# Mutating a nanobody against a STAS/SEC14 domain-containing protein

The target is a STAS/SEC14 domain-containing protein from Gammaproteobacteria.

Target sequence: MERIGDIGVFRLEGESRLEPAVKRVAEAIHDARELGLRKLMVVTSGLTGLGPLTVADRLGMVREWAEATQGRLVMAMVTHPDLIDPERFGVVAAASFGLHGNVFTSEAPALDWLGEQP

Starting nanobody, numbered sequentially: QVQLVESGGGLVQPRGSLRLSCAASGFIDSFAAVSWYRQAPGKEREMVSTILIKIGSTNYSDSVKGRFTISRDNAKNTVYLHMNSLKPEDTAVYYCNARSIDSDPWGQGTQVTVSS

All structures and mutation effects described here are computed predictions, not measurements.

## Round 1: Thr50 to Val, Ile101 to Leu

With Thr50 to Val in CDR2 and Ile101 to Leu in CDR3, the nanobody is predicted to bind better. Val50 trades a hydroxyl for a methyl, keeping contact with target Phe89 but leaving target Leu59. Leu101 retains isoleucine's contacts with target Ala66 and Glu67 and also reaches Phe97.

Nearby, binder Ala33 and Arg99 replace Met47 against target Leu59, and binder Asp104 loses its packing against target Arg63. Leucine's reach to an aromatic ring may help, but neither mutation is tested alone. Both carry forward, making this design the incumbent, the best so far.

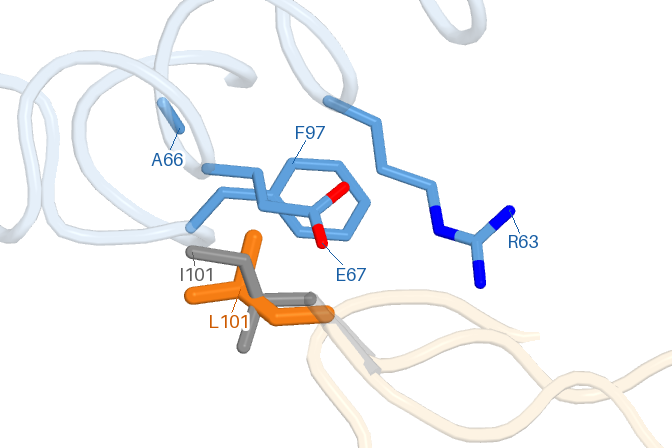
Ile101 to Leu beside target Arg63, Ala66, Glu67 and Phe97, with the old side chain gray, the new one orange and target residues blue. Dashes in these pictures mark polar contacts in a single prediction; a bond that most other predictions lack is treated as absent in the text.

## Round 2: Leu52 to Glu, Asp102 to Glu

Mutating Leu52 to Glu in CDR2 and Asp102 to Glu in CDR3 makes predicted affinity fall sharply. In the incumbent, Leu52 lies against target Phe89, Val92 and Ala93, while Asp102 only grazes target Arg63. The variant cannot be placed reliably, so its contacts are unknown. A likely cost is burying a carboxylate on a nonpolar patch.

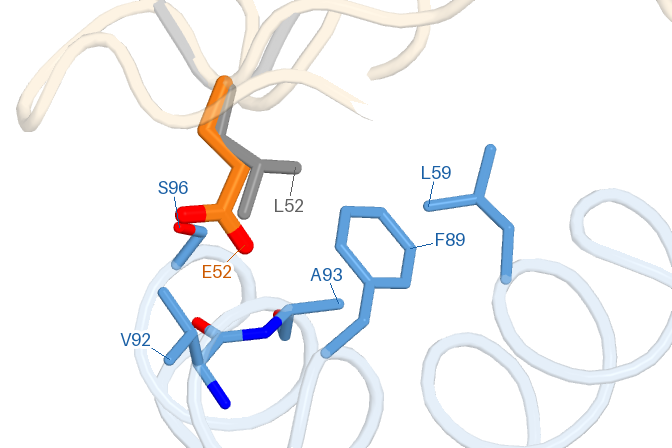
Leu52 to Glu, laid onto the earlier pose, with target Leu59, Phe89, Val92, Ala93 and Ser96.

## Round 3: Asn59 to Ser, Leu101 to Ala

The pair Asn59 to Ser, in CDR2, and Leu101 to Ala ranks worse than the incumbent. Serine keeps asparagine's contacts with target Val55 and Phe89. Alanine, however, only brushes target Arg63, Glu67 and Phe97, where leucine rests against Ala66, Glu67 and Phe97. Binder Ala33 also leaves target Leu59. Lost packing at position 101 seems the likelier cause.

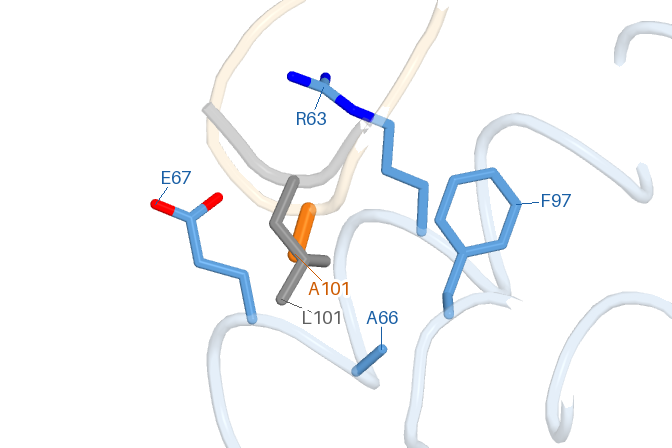
Leu101 to Ala with target Arg63, Ala66, Glu67 and Phe97.

## Round 4: Ala32 to Glu, Asn59 to Ile

A variant carrying Ala32 to Glu in CDR1 and Asn59 to Ile is predicted to bind far worse. The incumbent's Ala32 sits against target Ser96 and Phe97, and its Asn59 against target Val55 and Phe89. No dependable complex emerges after the change. Glutamate may be too large and polar for alanine's place, though a poor fit of isoleucine cannot be excluded.

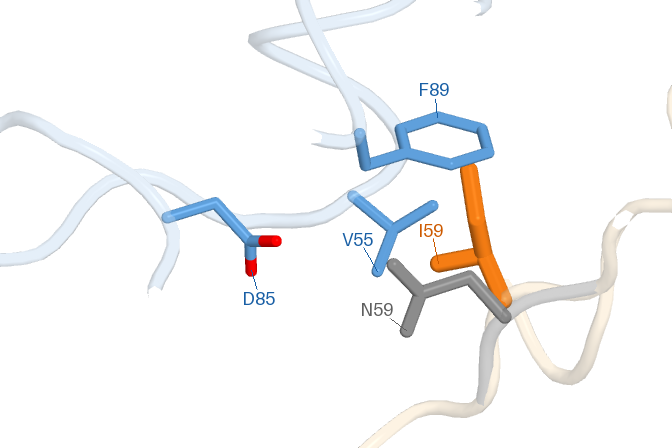
Asn59 to Ile, laid onto the earlier pose, with target Val55, Asp85 and Phe89.

## Round 5: Asn59 to Trp

With Asn59 to Trp alone, predicted affinity rises. Tryptophan meets the same target residues, Val55 and Phe89, but its broad ring probably covers these hydrophobic side chains better than a small amide can.

Elsewhere, binder Ala32 gains a backbone hydrogen bond to target Ser96, which binder Leu52 now also touches. Binder Met47 returns to target Leu59 as Ala33 leaves it. Trp59 joins the incumbent.

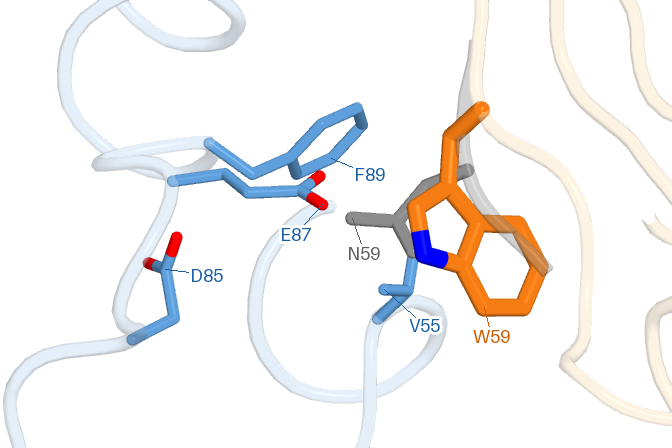
Asn59 to Trp with target Val55, Asp85, Glu87 and Phe89.

## Round 6: Ser35 to Arg, Lys54 to Arg

Together, Ser35 to Arg in CDR1 and Lys54 to Arg in CDR2 rank far worse. Beforehand, Ser35 skims target Leu59, and Lys54 lies against target Ser96 with a backbone hydrogen bond. The variant's placement is uncertain. Position 54 keeps its charge, so a long, charged side chain at 35, beside a target leucine, is a plausible but unproven culprit.

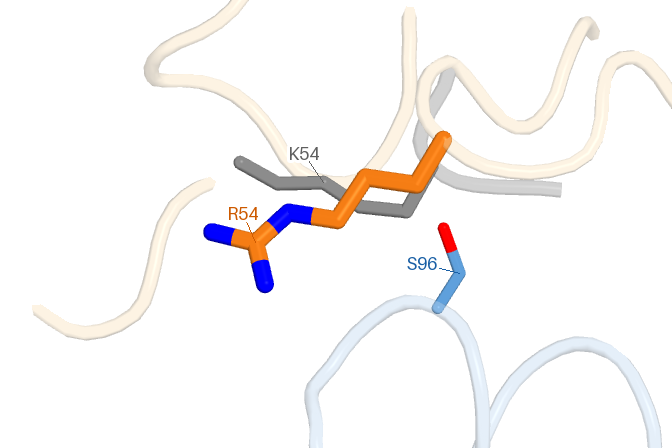
Lys54 to Arg, laid onto the earlier pose, with target Ser96.

## Round 7: Leu52 to Phe, Lys54 to Arg, Asp104 to Gly

After Leu52 to Phe, Lys54 to Arg and, in CDR3, Asp104 to Gly, predicted affinity falls steeply. Without a trustworthy pose, only the old contacts offer clues. Glycine cannot replace Asp104's salt bridge to target Arg63, and phenylalanine may crowd leucine's site among target Phe89, Val92, Ala93 and Ser96. Arg54 again accompanies a large loss, but again it is not isolated.

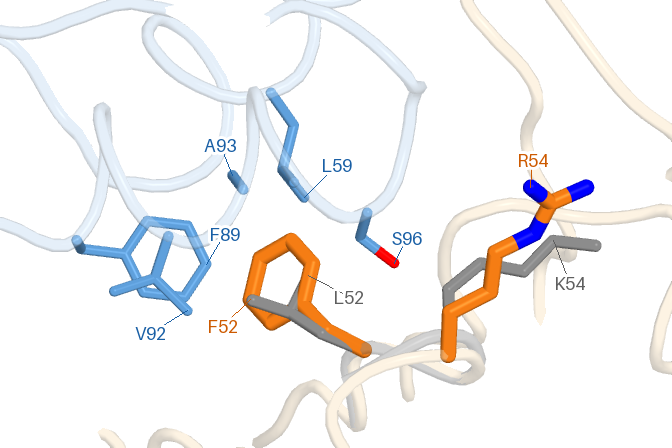
Leu52 to Phe and Lys54 to Arg, laid onto the earlier pose, with target Leu59, Phe89, Val92, Ala93 and Ser96.

## Round 8: Ile55 to Leu, Arg99 to Leu, Leu101 to Arg

The design with Ile55 to Leu in CDR2, plus Arg99 to Leu and Leu101 to Arg in CDR3, is predicted to bind worse. Ile55 nestles against target Val92, Ala95 and Ser96, whereas Leu55 merely grazes Val92 and Ser96. Neighbouring binder Lys54 also loses its hold on Ser96.

Leu99 adds target Arg63 to the existing contacts with Leu59 and Phe97, but Arg101 gives up target Ala66 and Glu67, keeping only Phe97. The losses apparently outweigh any gain at 99.

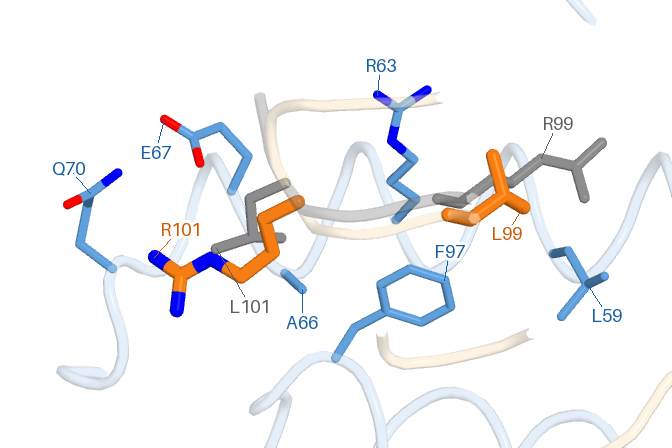
Leu101 to Arg and Arg99 to Leu with target Leu59, Arg63, Ala66, Glu67, Gln70 and Phe97.

## Round 9: Trp59 to Leu

On its own, the binder mutation Trp59 to Leu ranks worse. The leucine still touches target Val55 and Phe89, but the surrounding contact changes of round 5 reverse, including the hydrogen bond from binder Ala32 to target Ser96. Binder Val50 picks up target Val55. Hydrophobicity alone seems insufficient here; tryptophan's size or flat shape probably matters.

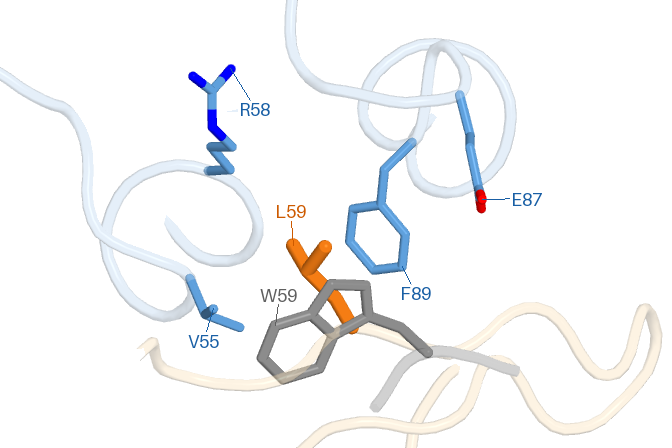
Trp59 to Leu with target Val55, Arg58, Glu87 and Phe89.

## Round 10: Ile55 to Ala, Ser57 to Gly, Arg99 to Met

Combining Ile55 to Ala, Ser57 to Gly and Arg99 to Met raises predicted affinity. Ala55 keeps isoleucine's contacts with target Val92, Ala95 and Ser96 and adds a backbone hydrogen bond to Ser96. Gly57, also in CDR2, gives up only a faint contact with target Val92.

Met99 holds target Leu59 and Phe97 as arginine does, and also meets Arg63. Binder Ser103 gains a backbone hydrogen bond to that arginine, while binder Met47 leaves target Leu59. Removing a positive charge near Arg63 may help, as may the new hydrogen bonds, but the effects cannot be separated. All three mutations enter the incumbent.

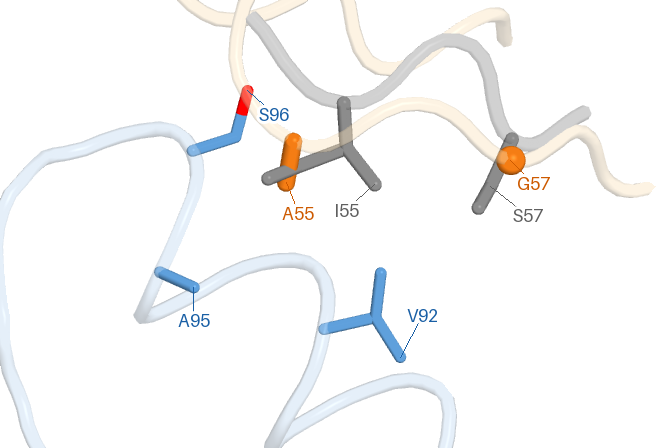
Ile55 to Ala and Ser57 to Gly with target Val92, Ala95 and Ser96.

## Round 11: Leu52 to Gly, Ser100 to Thr, Leu101 to Ser

With Leu52 to Gly, Ser100 to Thr and Leu101 to Ser, the nanobody is predicted to bind far worse. Its pose is unresolved, so the fate of the backbone hydrogen bond between CDR3 position 100 and target Arg63 is unknown. Removing both leucines probably strips hydrophobic packing from the target patches around Phe89 and Phe97.

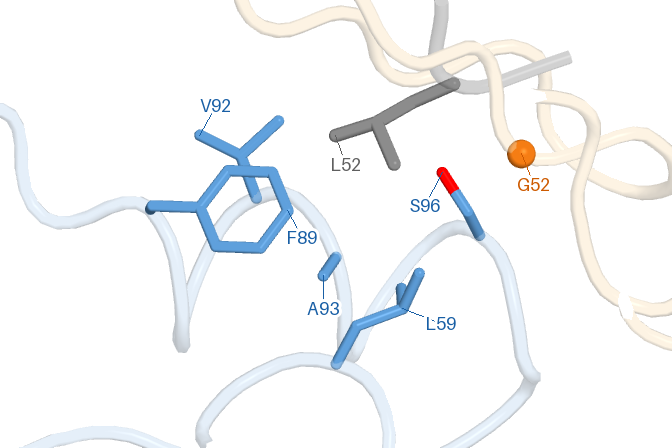
Leu52 to Gly with target Leu59, Phe89, Val92, Ala93 and Ser96.

## Round 12: Leu52 to Tyr

The single mutation Leu52 to Tyr lowers predicted affinity. Tyrosine keeps leucine's contacts with target Phe89, Val92, Ala93 and Ser96, but binder Ala55 loses target Val92. The larger ring may nudge the neighbouring loop away. Touching the same residues need not mean fitting them equally well.

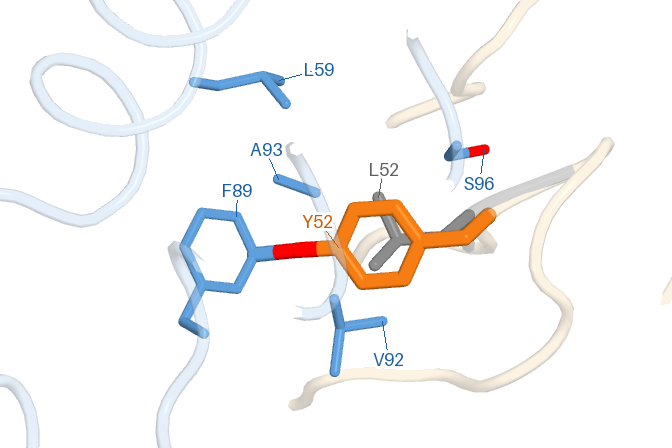
Leu52 to Tyr with target Leu59, Phe89, Val92, Ala93 and Ser96.

## Round 13: Ser100 to Ala

Ser100 to Ala leaves predicted affinity about the same. The hydrogen bond to target Arg63 uses the backbone and survives the change, suggesting that the serine hydroxyl contributes little. The incumbent keeps Ser100.

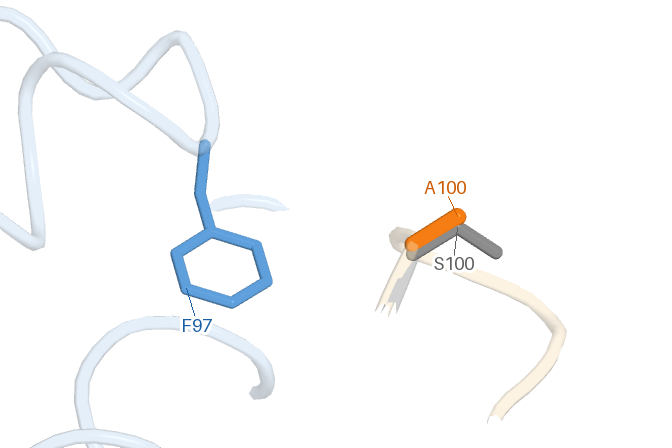
Ser100 to Ala with target Phe97.

## Round 14: Leu52 to Arg, Leu101 to Met, Asp104 to Ile

The combination of Leu52 to Arg, Leu101 to Met and Asp104 to Ile ranks far worse. The nanobody adopts a different pose, with Arg52 touching target Val55 and Phe89 and forming salt bridges to Asp85 and Glu87. Met101 moves to target Arg88, Val91 and Val92. Ile104 meets target Ala95, and the salt bridge to Arg63 is gone. The new charge pairs apparently cannot repay the loss of the original fit.

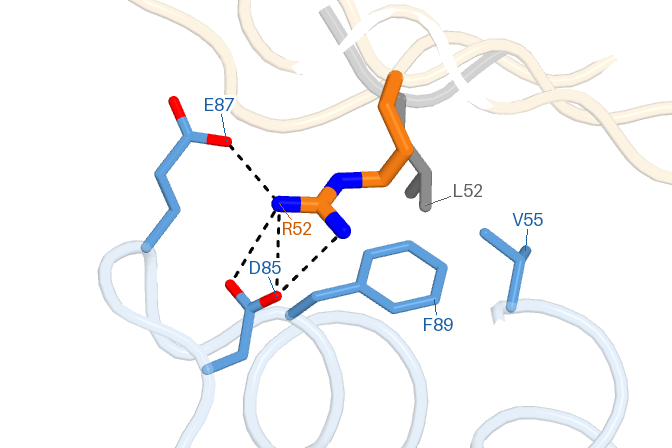
Leu52 to Arg, with the old binder laid onto the new pose, beside target Val55, Asp85, Glu87 and Phe89.

## Round 15: Leu52 to Tyr, Ser100 to Asn

When Leu52 to Tyr is paired with Ser100 to Asn, predicted affinity falls. Tyr52 exchanges target Phe89 for Leu59, while Asn100 preserves the backbone bond to target Arg63. Binder Asp102 now approaches target Glu67, which may cause repulsion. Since tyrosine alone already ranks worse, asparagine need not be responsible.

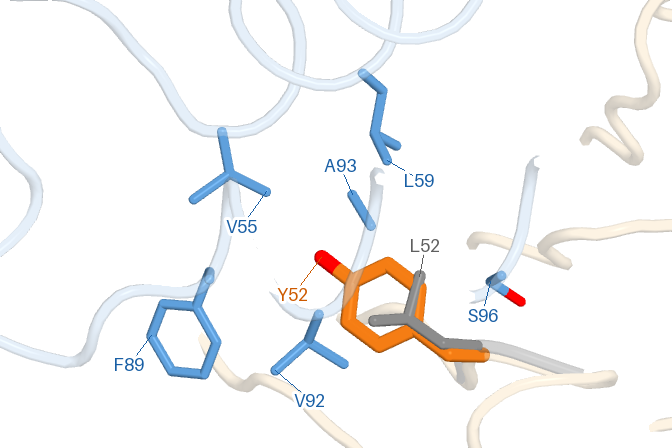
Leu52 to Tyr with target Val55, Leu59, Phe89, Val92, Ala93 and Ser96.

## Round 16: Ser35 to Leu, Val50 to Gly, Ser100 to Ile

Ser35 to Leu, Val50 to Gly and Ser100 to Ile give a design predicted to bind far worse. Position 35 loses its light touch on target Leu59, and position 50 its packing against target Phe89. Ile100 retains the backbone bond to target Arg63. Binder Ala32 and Leu52 lose target Ser96 and Ala93 respectively, suggesting that the interface loosens beyond the mutated sites.

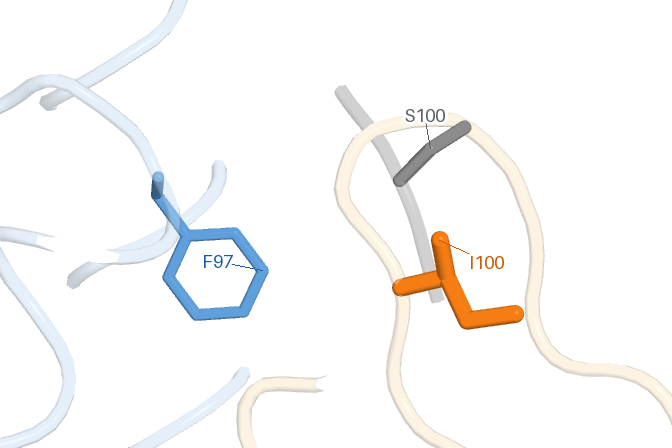
Ser100 to Ile with target Phe97.

## Round 17: Lys54 to Pro, Ser100 to Gly, Ser103 to Arg

A design bearing Lys54 to Pro, Ser100 to Gly and Ser103 to Arg ranks worse. Proline, which restricts the backbone and lacks an amide hydrogen, loses lysine's hydrogen bond and packing with target Ser96. Gly100 still bonds to target Arg63, but Arg103 only brushes it, perhaps because like charges repel.

Target Ser96 also loses its bond to binder Ala32 and its contact with Leu52, and binder Ala55 leaves target Val92.

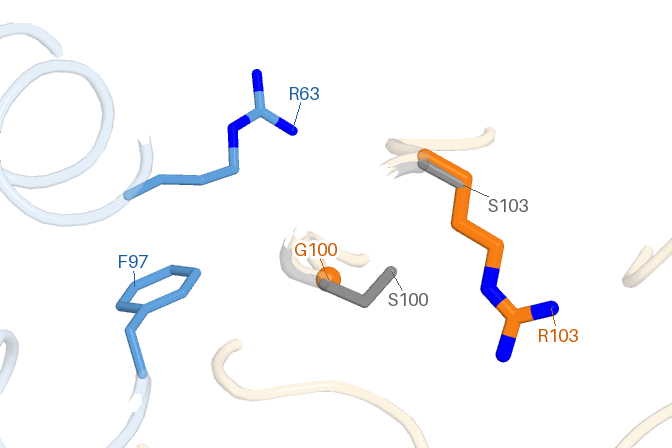
Ser100 to Gly and Ser103 to Arg with target Arg63 and Phe97.

## Round 18: Ser100 to Phe, Asp104 to Gly

With Ser100 to Phe and Asp104 to Gly, predicted affinity drops far below the incumbent's. Target Arg63 loses its salt bridge to Asp104 and its backbone bonds with binder positions 100 and 103. Phe100 only skims target Arg63 and Phe97, and binder Ala32 loses packing against target Ser96. Binder Met47 and Val50 gain target Leu59, seemingly too little to offset the dismantled polar network.

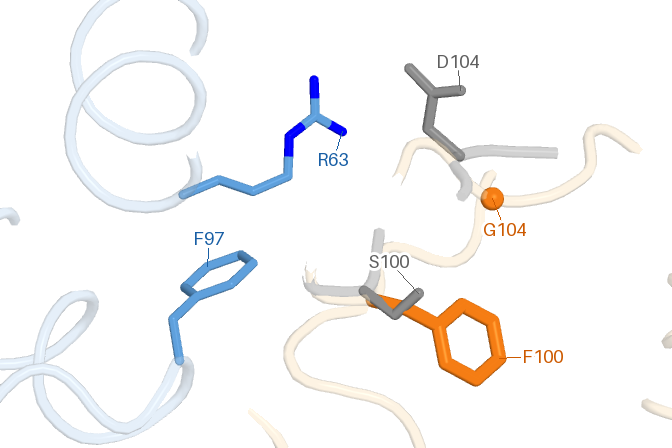
Ser100 to Phe and Asp104 to Gly with target Arg63 and Phe97.

## Round 19: Val50 to His, Lys54 to Tyr, Ser100 to Tyr

Taken together, Val50 to His, Lys54 to Tyr and Ser100 to Tyr rank far worse. The original residues engage target Phe89, Ser96 and Arg63 respectively. Bulky rings may crowd these sites, but the variant has no reliable placement, so contacts cannot identify the cause. The incumbent stands.

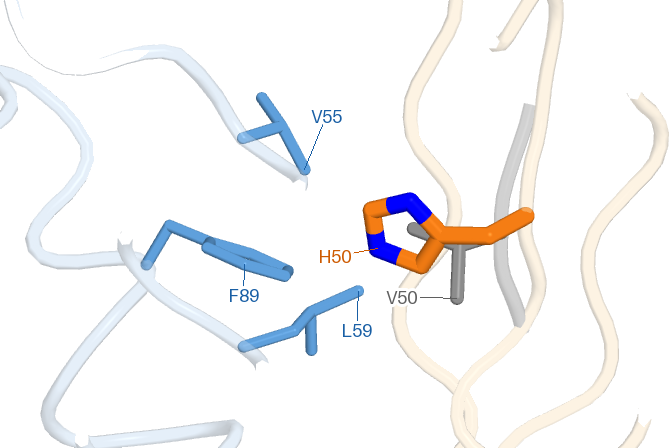
Val50 to His with target Val55, Leu59 and Phe89.

## The overall best design

The design from round 10 is the best overall, ranking far better than the start, with a confidently predicted interface. It carries Thr50 to Val, Ile55 to Ala, Ser57 to Gly, Asn59 to Trp, Arg99 to Met and Ile101 to Leu.

Final sequence: QVQLVESGGGLVQPRGSLRLSCAASGFIDSFAAVSWYRQAPGKEREMVSVILIKAGGTWYSDSVKGRFTISRDNAKNTVYLHMNSLKPEDTAVYYCNAMSLDSDPWGQGTQVTVSS

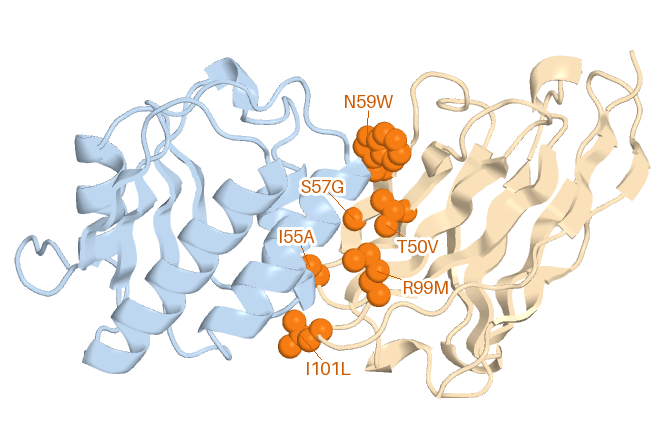
The whole final complex, with the target pale blue, the binder pale orange and side chains that differ from the start as orange spheres.

## What this target wants from a binder

The predictions favor well-fitted hydrophobic side chains against the target's helices. At binder position 59, tryptophan outranks asparagine and leucine over target Val55 and Phe89. At 52, leucine outranks tyrosine against target Phe89, Val92 and Ala93. These preferences rest on single mutations. Combined mutations give more tentative support to Val50, a small Ala55, an uncharged Met99, and a Leu101 that spans target Ala66, Glu67 and Phe97. Framework Met47 adds packing against target Val55 and Ala56.

The favored design also keeps two polar anchors. Target Ser96 takes backbone hydrogen bonds from binder Ala32, Lys54 and Ala55. Target Arg63 pairs with binder Asp104 and the backbone at 100 and 103, with serine or alanine serving about equally at 100.

The predictions argue against charge, aromatic bulk or glycine at 52, a short or charged side chain at 101, and removal of the acid at 104. Larger residues at 32, 35 and 100, and replacements of Lys54, appear only in combinations that rank worse, so they call for caution although their individual effects are unknown.